# A two-helix grip on the exonuclease VII small subunit

The target is the small subunit of exodeoxyribonuclease 7 from Bacillales, possibly one domain of it. The binder is a 94-residue minibinder.

Target: MSESVTFSNALASLEEVVRQLESGEASLEEAVALYSKGMQLAQVCQEKLQVAENQVAKIIDDNGQVQAFKEE

Starting binder: SRRFLRAAGRFAAGIIGVLIRELERAVERGGPPPSPEVYRLLAPAGYIVDQLEAQAERDPELLRRIVRRRRRAQRRLERIRRRDPRFFDAFERQ

Predicted complex (target, then binder):
């Protein structure tokens, strides 16, 4: 899979890890692997959210023309 | 996003659930404390819950779910501690 992992794809993959954990079928060894995978996916999600927020703020600063939108 | 925080909360709860089940089975059988991998995962999973509570403070419904899951997990862990304190003495030494 490419390094271009989108937020949506990473989140969907995290949700699949969750379904496997919630099934009640995971052994301890499987849970260790799912933990590692889920942590990587969560980190990707957080990084994509941080980058998107920075890109919006940078566009506003650099161009001075983009509509500012703020979420509360 | 709310969807991400919800998924992350379910993830942490799922990991904690499996780990607690393994501890409960070990205590029931009267066996030795479980492998270090259980303890290595349990503490970080708790930290994730703490971080999610901080990020969820603007979402009362999500916060309530996270807190409720943590409370249930804490009760199960306390029951294990009461049955066999050896299971947690190693944690407190670290």
């Amino acid at each position: 899979m490419s390094e271009s992992v989108t937020f949506s794809n990473a989140l969907a993959s995290l949700e699949e890890v969750v379904r496997q954990l919630e099934s009640g079928e995971a052994s301890l060894e499987e849970a260790v692997a799912l933990y590692s995978k889920g942590m990587q996916l969560a980190q990707v999600c957080q990084e994509k959210l941080q980058v998107a927020e920075n890109q919006v703020a940078k566009i506003i600063d650099d161009n001075g023309q983009v509509q500012a939108f703020k979420e509360e | 996003s709310r969807r991400f925080l919800r998924a992350a909360g379910r993830f942490a709860a799922g990991i904690i659930g499996v780990l607690i089940r393994e501890l409960e089975r070990a205590v029931e059988r009267g066996g030795p404390p479980p492998s270090p991998e259980v303890y290595r995962l349990l503490a970080p999973a708790g930290y994730i819950v703490d971080q999610l509570e901080a990020q969820a403070e603007r979402d009362p419904e999500l916060l309530r779910r996270i807190v409720r899951r943590r409370r249930r997990a804490q009760r199960r862990l306390e029951r294990i501690r009461r049955r066999d304190p050896r299971f947690f003495d190693a944690f407190e030494r670290q």

The structures are computed, and every effect on binding given here is presumably a reasonable guess from a structure prediction model, not a measurement.

## The site

The target offers two helices joined by a short loop, G24 to S27. Leucines, valines, alanines and the aromatic ring of Y35 make much of the surface nonpolar, while E15 and E22 add negative charge along the first helix. The binder lays its helix 1 along this surface, and its helix 2 adds contacts around the target's L28, V32, Y35 and M39. The starting design is the first current lead.

## The middle of helix 1

The first design combines I15W + L19H, both on helix 1. Predicted binding strength for this variant seems far lower than for the current lead, which stays in place. In the lead, I15 sits against the target's L21 and Y35, and L19 lightly meets L28. With both changes, the model no longer places either side chain reliably. Perhaps the larger tryptophan and the more polar histidine fit this nonpolar patch poorly, but the pair cannot be separated.

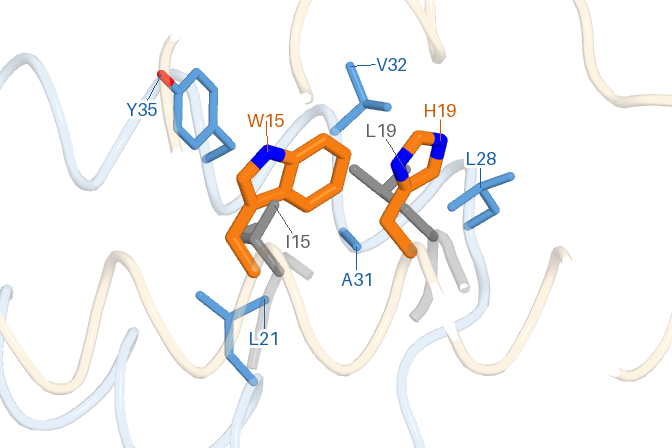
Close-up of I15W + L19H, with the old side chains in gray, the new ones in orange and the target's L21, L28, A31, V32 and Y35 in blue. In every panel, a dashed line is a polar contact in that particular model; the text counts only contacts that most of the models share.

The next design makes R10E + F11D, two neighbors on helix 1. It is predicted to show much weaker binding than the current lead, so it is dropped. R10 normally rests on the target's V18 and forms a salt bridge with its E22, while F11 sits against L14, V17, L21, Y35, G38 and M39. Neither replacement gets a dependable position. The likely reason is charge: E10 would face a target residue of like charge, and D11 would bring charge to a largely nonpolar surface.

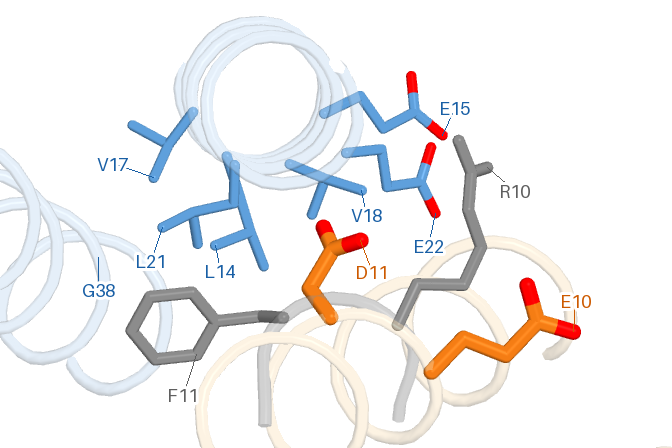
Close-up of R10E + F11D, the variant laid onto the earlier design's pose, with the target's L14, E15, V17, V18, L21, E22 and G38.

R10K + R58I pairs a helix 1 change with one in a binder loop. So, this variant versus the current lead: it is predicted to bind far more weakly, and the lead stands. R10 holds the target's V18 and E22, and R58 only grazes E72. Lysine keeps the positive charge, yet the model loses a reliable placement for both changed residues. The contacts do not say why, or which change matters more.

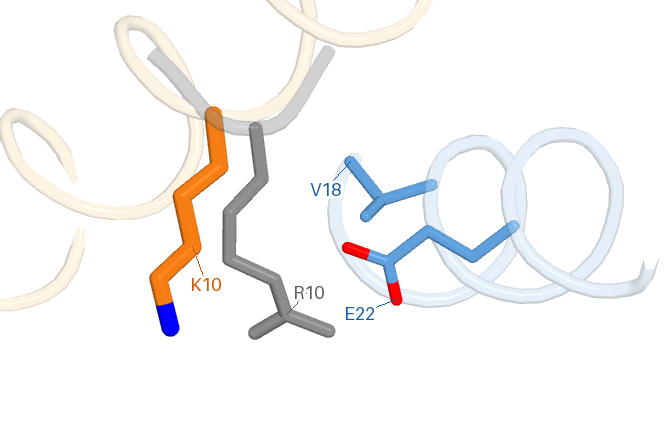
Close-up of R10K, the variant laid onto the earlier design's pose, with the target's V18 and E22.

## Helix 2 against V32 and Y35

S35V + L41V changes a loop residue and a helix 2 residue. For binding to the target, the pair is predicted to be strongly detrimental, and the lead is unchanged. S35 loses its light touch on the target's L28. V41 still reaches V32 and Y35, as L41 does, and the binder's R21 even gains a hydrogen bond to the backbone of G24. Valine is smaller than leucine and may fill the space less well, but the contact list alone does not account for so large a drop.

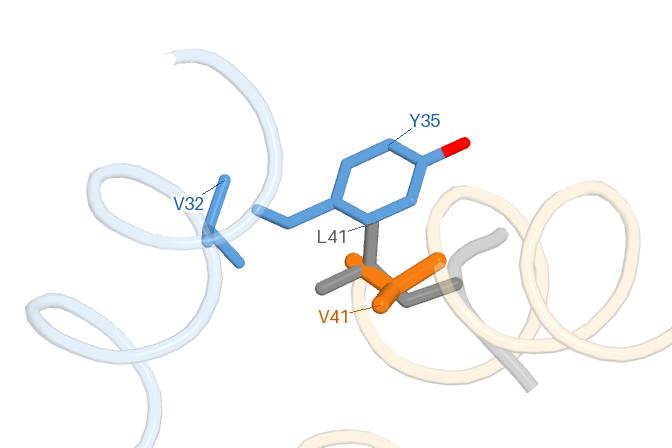
Close-up of L41V, the old binder laid onto the new pose, with the target's V32 and Y35.

## The N-terminal end and the F11 contact

S1E changes the binder's first residue, in the loop before helix 1. Predicted binding strength seems lower than for the current lead, which is kept. S1 lightly touches the target's F7 and L49; E1 keeps only the touch on L49. A charged side chain probably gains little beside such nonpolar neighbors.

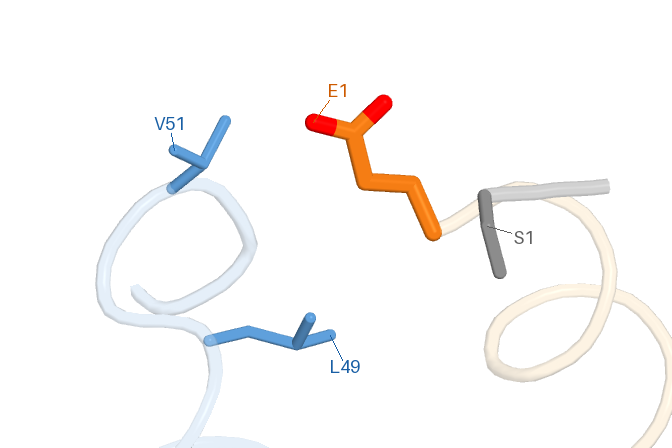
Close-up of S1E, the old binder laid onto the new pose, with the target's L49 and V51.

F4I changes a residue near the start of helix 1. The variant is predicted to show much weaker binding than the current lead, so F4 stays. The phenylalanine spans the target's F7, L11, L14, A42, C45, Q46 and L49. Isoleucine keeps F7, L11 and C45 but loses the other four, probably because it lacks the broad aromatic ring.

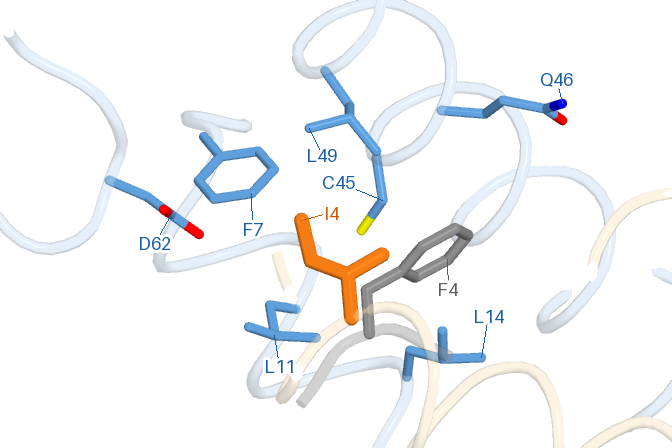
Close-up of F4I, with the target's F7, L11, L14, C45, Q46, L49 and D62.

F4Y + F11H alters two aromatic residues on helix 1. So, this variant versus the current lead: it is predicted to bind far more weakly, and the lead holds. Both phenylalanines sit against mostly nonpolar target residues, and neither replacement settles into a trustworthy position. Tyrosine and histidine keep a ring but add polarity, which may be what this surface tolerates poorly. The two effects remain tangled.

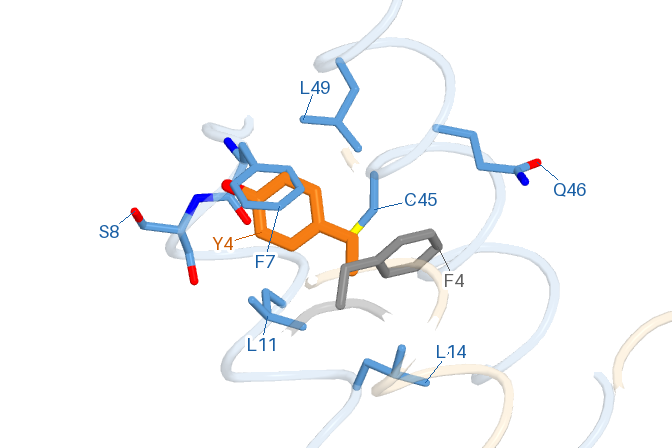
Close-up of F4Y, the variant laid onto the earlier design's pose, with the target's F7, S8, L11, L14, C45, Q46 and L49.

F4V returns to the first of those positions alone. For binding to the target, it is predicted to be detrimental, and the lead remains. Valine keeps only F7 and C45 of the phenylalanine's seven target neighbors, which fits its small size. Size is not the whole story, though: the larger isoleucine is predicted to cost more, and the contacts do not explain that order.

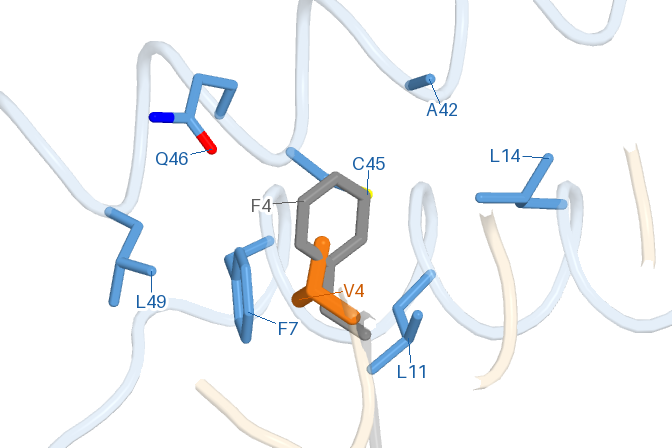
Close-up of F4V, with the target's F7, L11, L14, A42, C45, Q46 and L49.

F11N tests the other phenylalanine alone. Predicted binding strength seems far lower than for the current lead, which keeps F11. The model cannot place N11 with any assurance against the target residues that F11 covers, from L14 on the first helix to M39 on the second. A small polar side chain likely makes a poor substitute for an aromatic ring here.

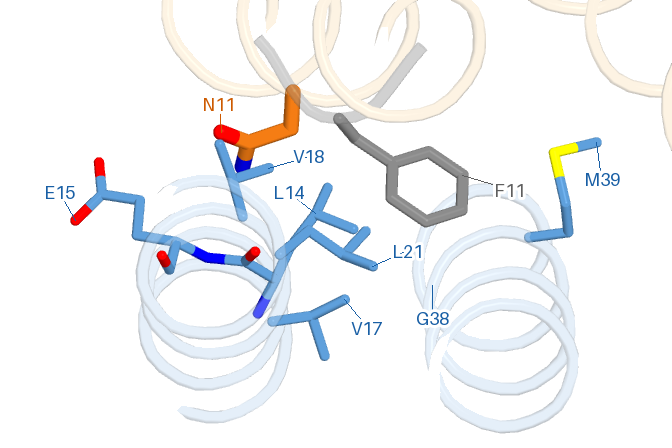
Close-up of F11N, with the target's L14, E15, V17, V18, L21, G38 and M39.

## The helix 2 side of the interface

E37T + A45S changes two helix 2 residues. The variant is predicted to show stronger binding than the current lead, and it becomes the new lead. Neither original residue has a lasting target contact. T37 now lightly meets the target's V32, and S45 lightly meets Y35, while F4 gives up Q46. Removing a charge near V32 may help, but these faint contacts are thin evidence, and the two changes share the credit.

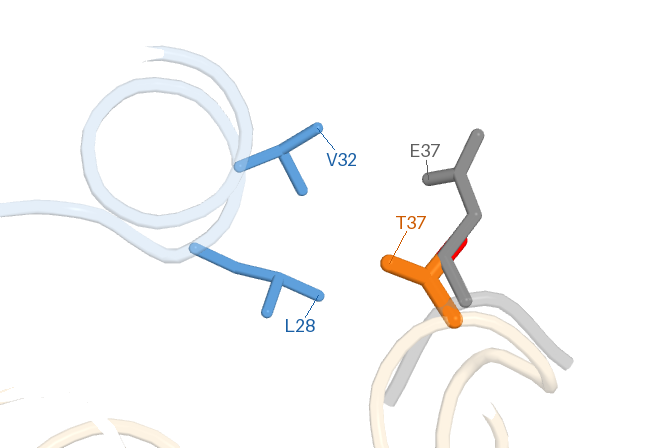
Close-up of E37T, with the target's L28 and V32.

P44A + Q55D builds on that lead, again in helix 2. So, this variant versus the current lead: the two are predicted to bind about equally, and the lead is not replaced. A44 keeps the slight touch on the target's Y35 that P44 has. D55 loses a slight touch on Q46, while F4 regains its contact there. Small losses and gains may simply offset each other.

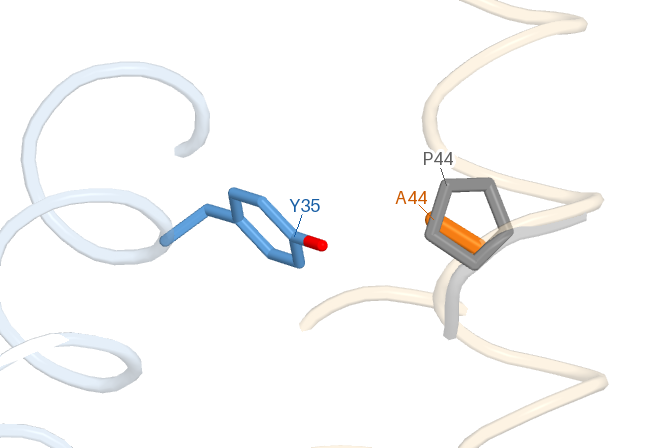
Close-up of P44A, with the target's Y35.

Q55M revisits helix 2 with a single change. For binding to the target, it is predicted to be strongly detrimental, so Q55 stays. Yet the contacts grow: M55 reaches the target's M39, A42 and Q46, where Q55 only brushes Q46. F4 regains Q46, P34 gains L28, and I48 trades M39 for Y35. Nothing in this list explains the drop; more contact does not guarantee a better prediction.

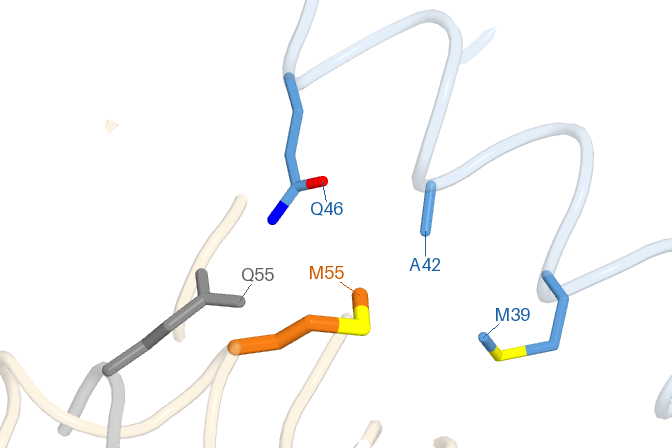
Close-up of Q55M, the old binder laid onto the new pose, with the target's M39, A42 and Q46.

## The charged contact at E15

R3Q removes a positive charge near the start of helix 1. Predicted binding strength seems far lower than for the current lead, which keeps R3. The arginine rests on the target's L11 and forms a salt bridge with E15. Glutamine only skims L11, and neighboring F4 loses L11 too. An uncharged side chain cannot replace the salt bridge, which is probably a large part of the cost.

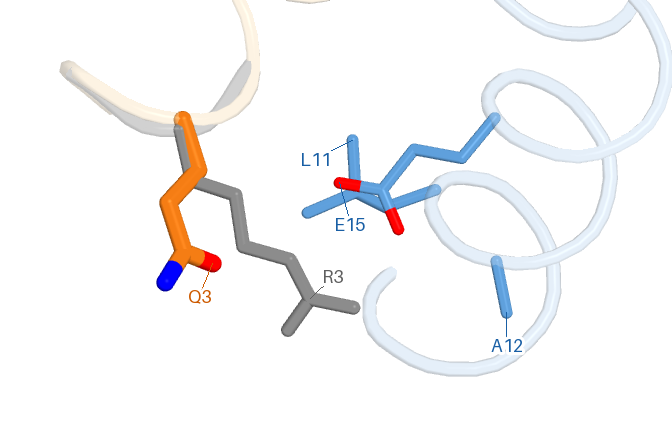
Close-up of R3Q, with the target's L11, A12 and E15.

## Positions away from the target

Q51E adds a negative charge on helix 2. The variant is predicted to show stronger binding than the current lead, and it takes over as the new lead. Neither Q51 nor E51 has a lasting target contact, so the interface offers no explanation.

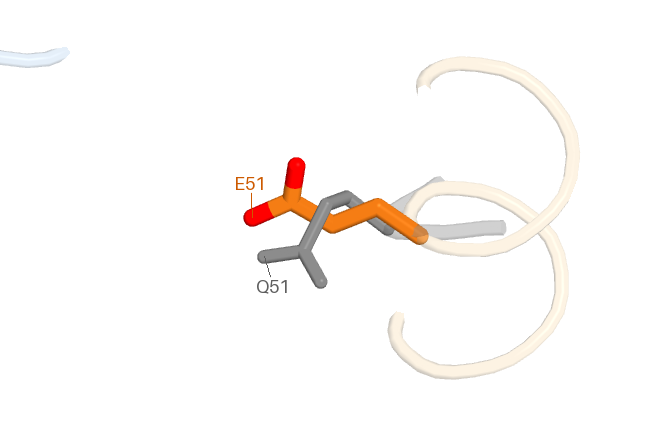
Close-up of Q51E, with no target residue close enough to be drawn.

Y47A + E78D changes helix 2 and helix 3. So, this variant versus the current lead: it is predicted to bind far more weakly, and the lead stays. None of the residues involved, old or new, holds a lasting target contact. Losing the large tyrosine ring might disturb the binder's own packing, but that is a guess, and E78D cannot be ruled out.

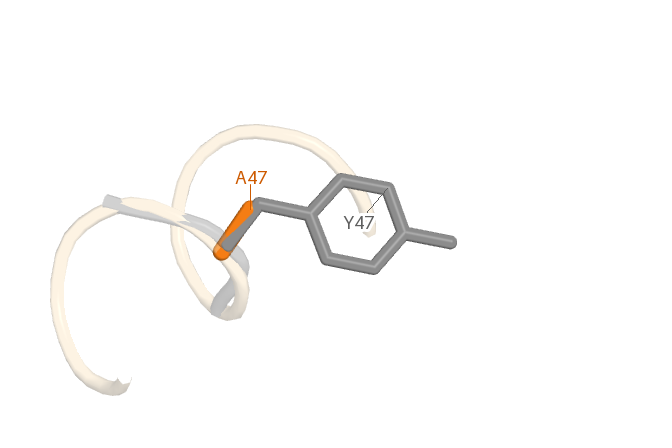
Close-up of Y47A, with no target residue close enough to be drawn.

G31E places a charged side chain in the loop between helices 1 and 2. For binding to the target, it is predicted to be strongly detrimental, and G31 is retained. Neither residue has a lasting target contact. Glycine is unusually flexible, so the loop's shape may suffer, though the contacts cannot show it.

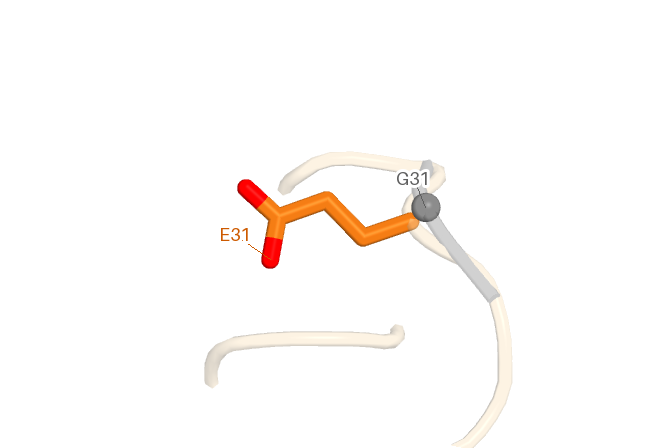
Close-up of G31E, the old binder laid onto the new pose, with no target residue close enough to be drawn.

## Back to the charged contact at E22

R10L + P44A joins helix 1 and helix 2 changes. Predicted binding strength seems far lower than for the current lead, which is kept. L10 still rests on the target's V18 but loses the salt bridge with E22; A44 keeps the light touch on Y35. The lost charge pairing is the likelier cause, since P44A was also part of a design predicted to be level with its lead, though neither pair isolates it.

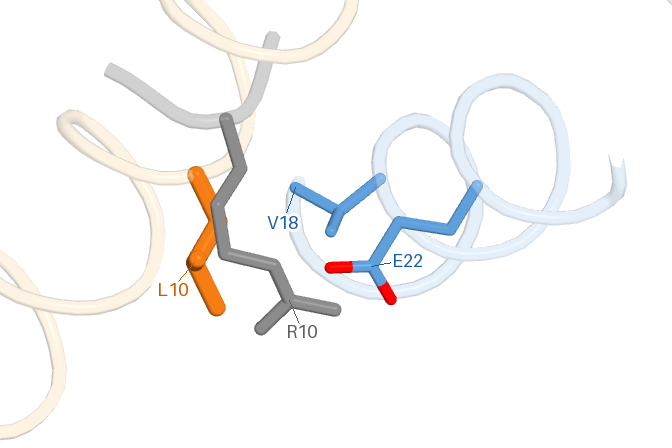
Close-up of R10L, with the target's V18 and E22.

## What this target wants from a binder

The overall best design carries E37T, A45S and Q51E, and its predicted binding is far stronger than the starting design's.

Final binder: SRRFLRAAGRFAAGIIGVLIRELERAVERGGPPPSPTVYRLLAPSGYIVDELEAQAERDPELLRRIVRRRRRAQRRLERIRRRDPRFFDAFERQ

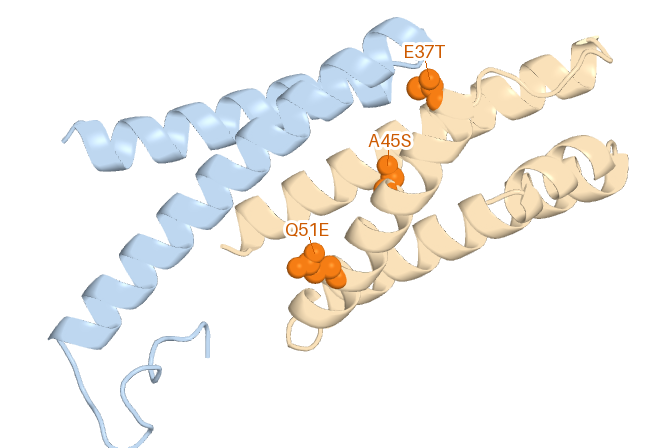
The whole final complex, with the target in pale blue, the binder in pale orange and the side chains that differ from the start as orange spheres.

The predictions favor a helix 1 that pairs aromatic residues with positive charge. F4 and F11 carry the nonpolar contact: isoleucine or valine at position 4 and asparagine at position 11 each lower the prediction as single changes. The aspartate and histidine tried at position 11 point the same way, but only in company with other changes.

R3 faces the target's E15, and replacing it with uncharged glutamine is predicted to be costly. Arginine is also favored at position 10, facing E22, where glutamate, lysine and leucine all appear in weaker predicted designs, though never alone. The lysine case suggests that positive charge by itself may not suffice. I15 and L41 suit the nonpolar ground near Y35, but their replacements were tested only in pairs.

On helix 2, threonine at 37 with serine at 45 is favored as a pair, and glutamate at 51 on its own, for reasons the contacts leave open. The predictions advise against glutamate at positions 1 and 31 and methionine at 55. They also counsel caution at sites that never touch the target, and against judging a change by its contacts alone.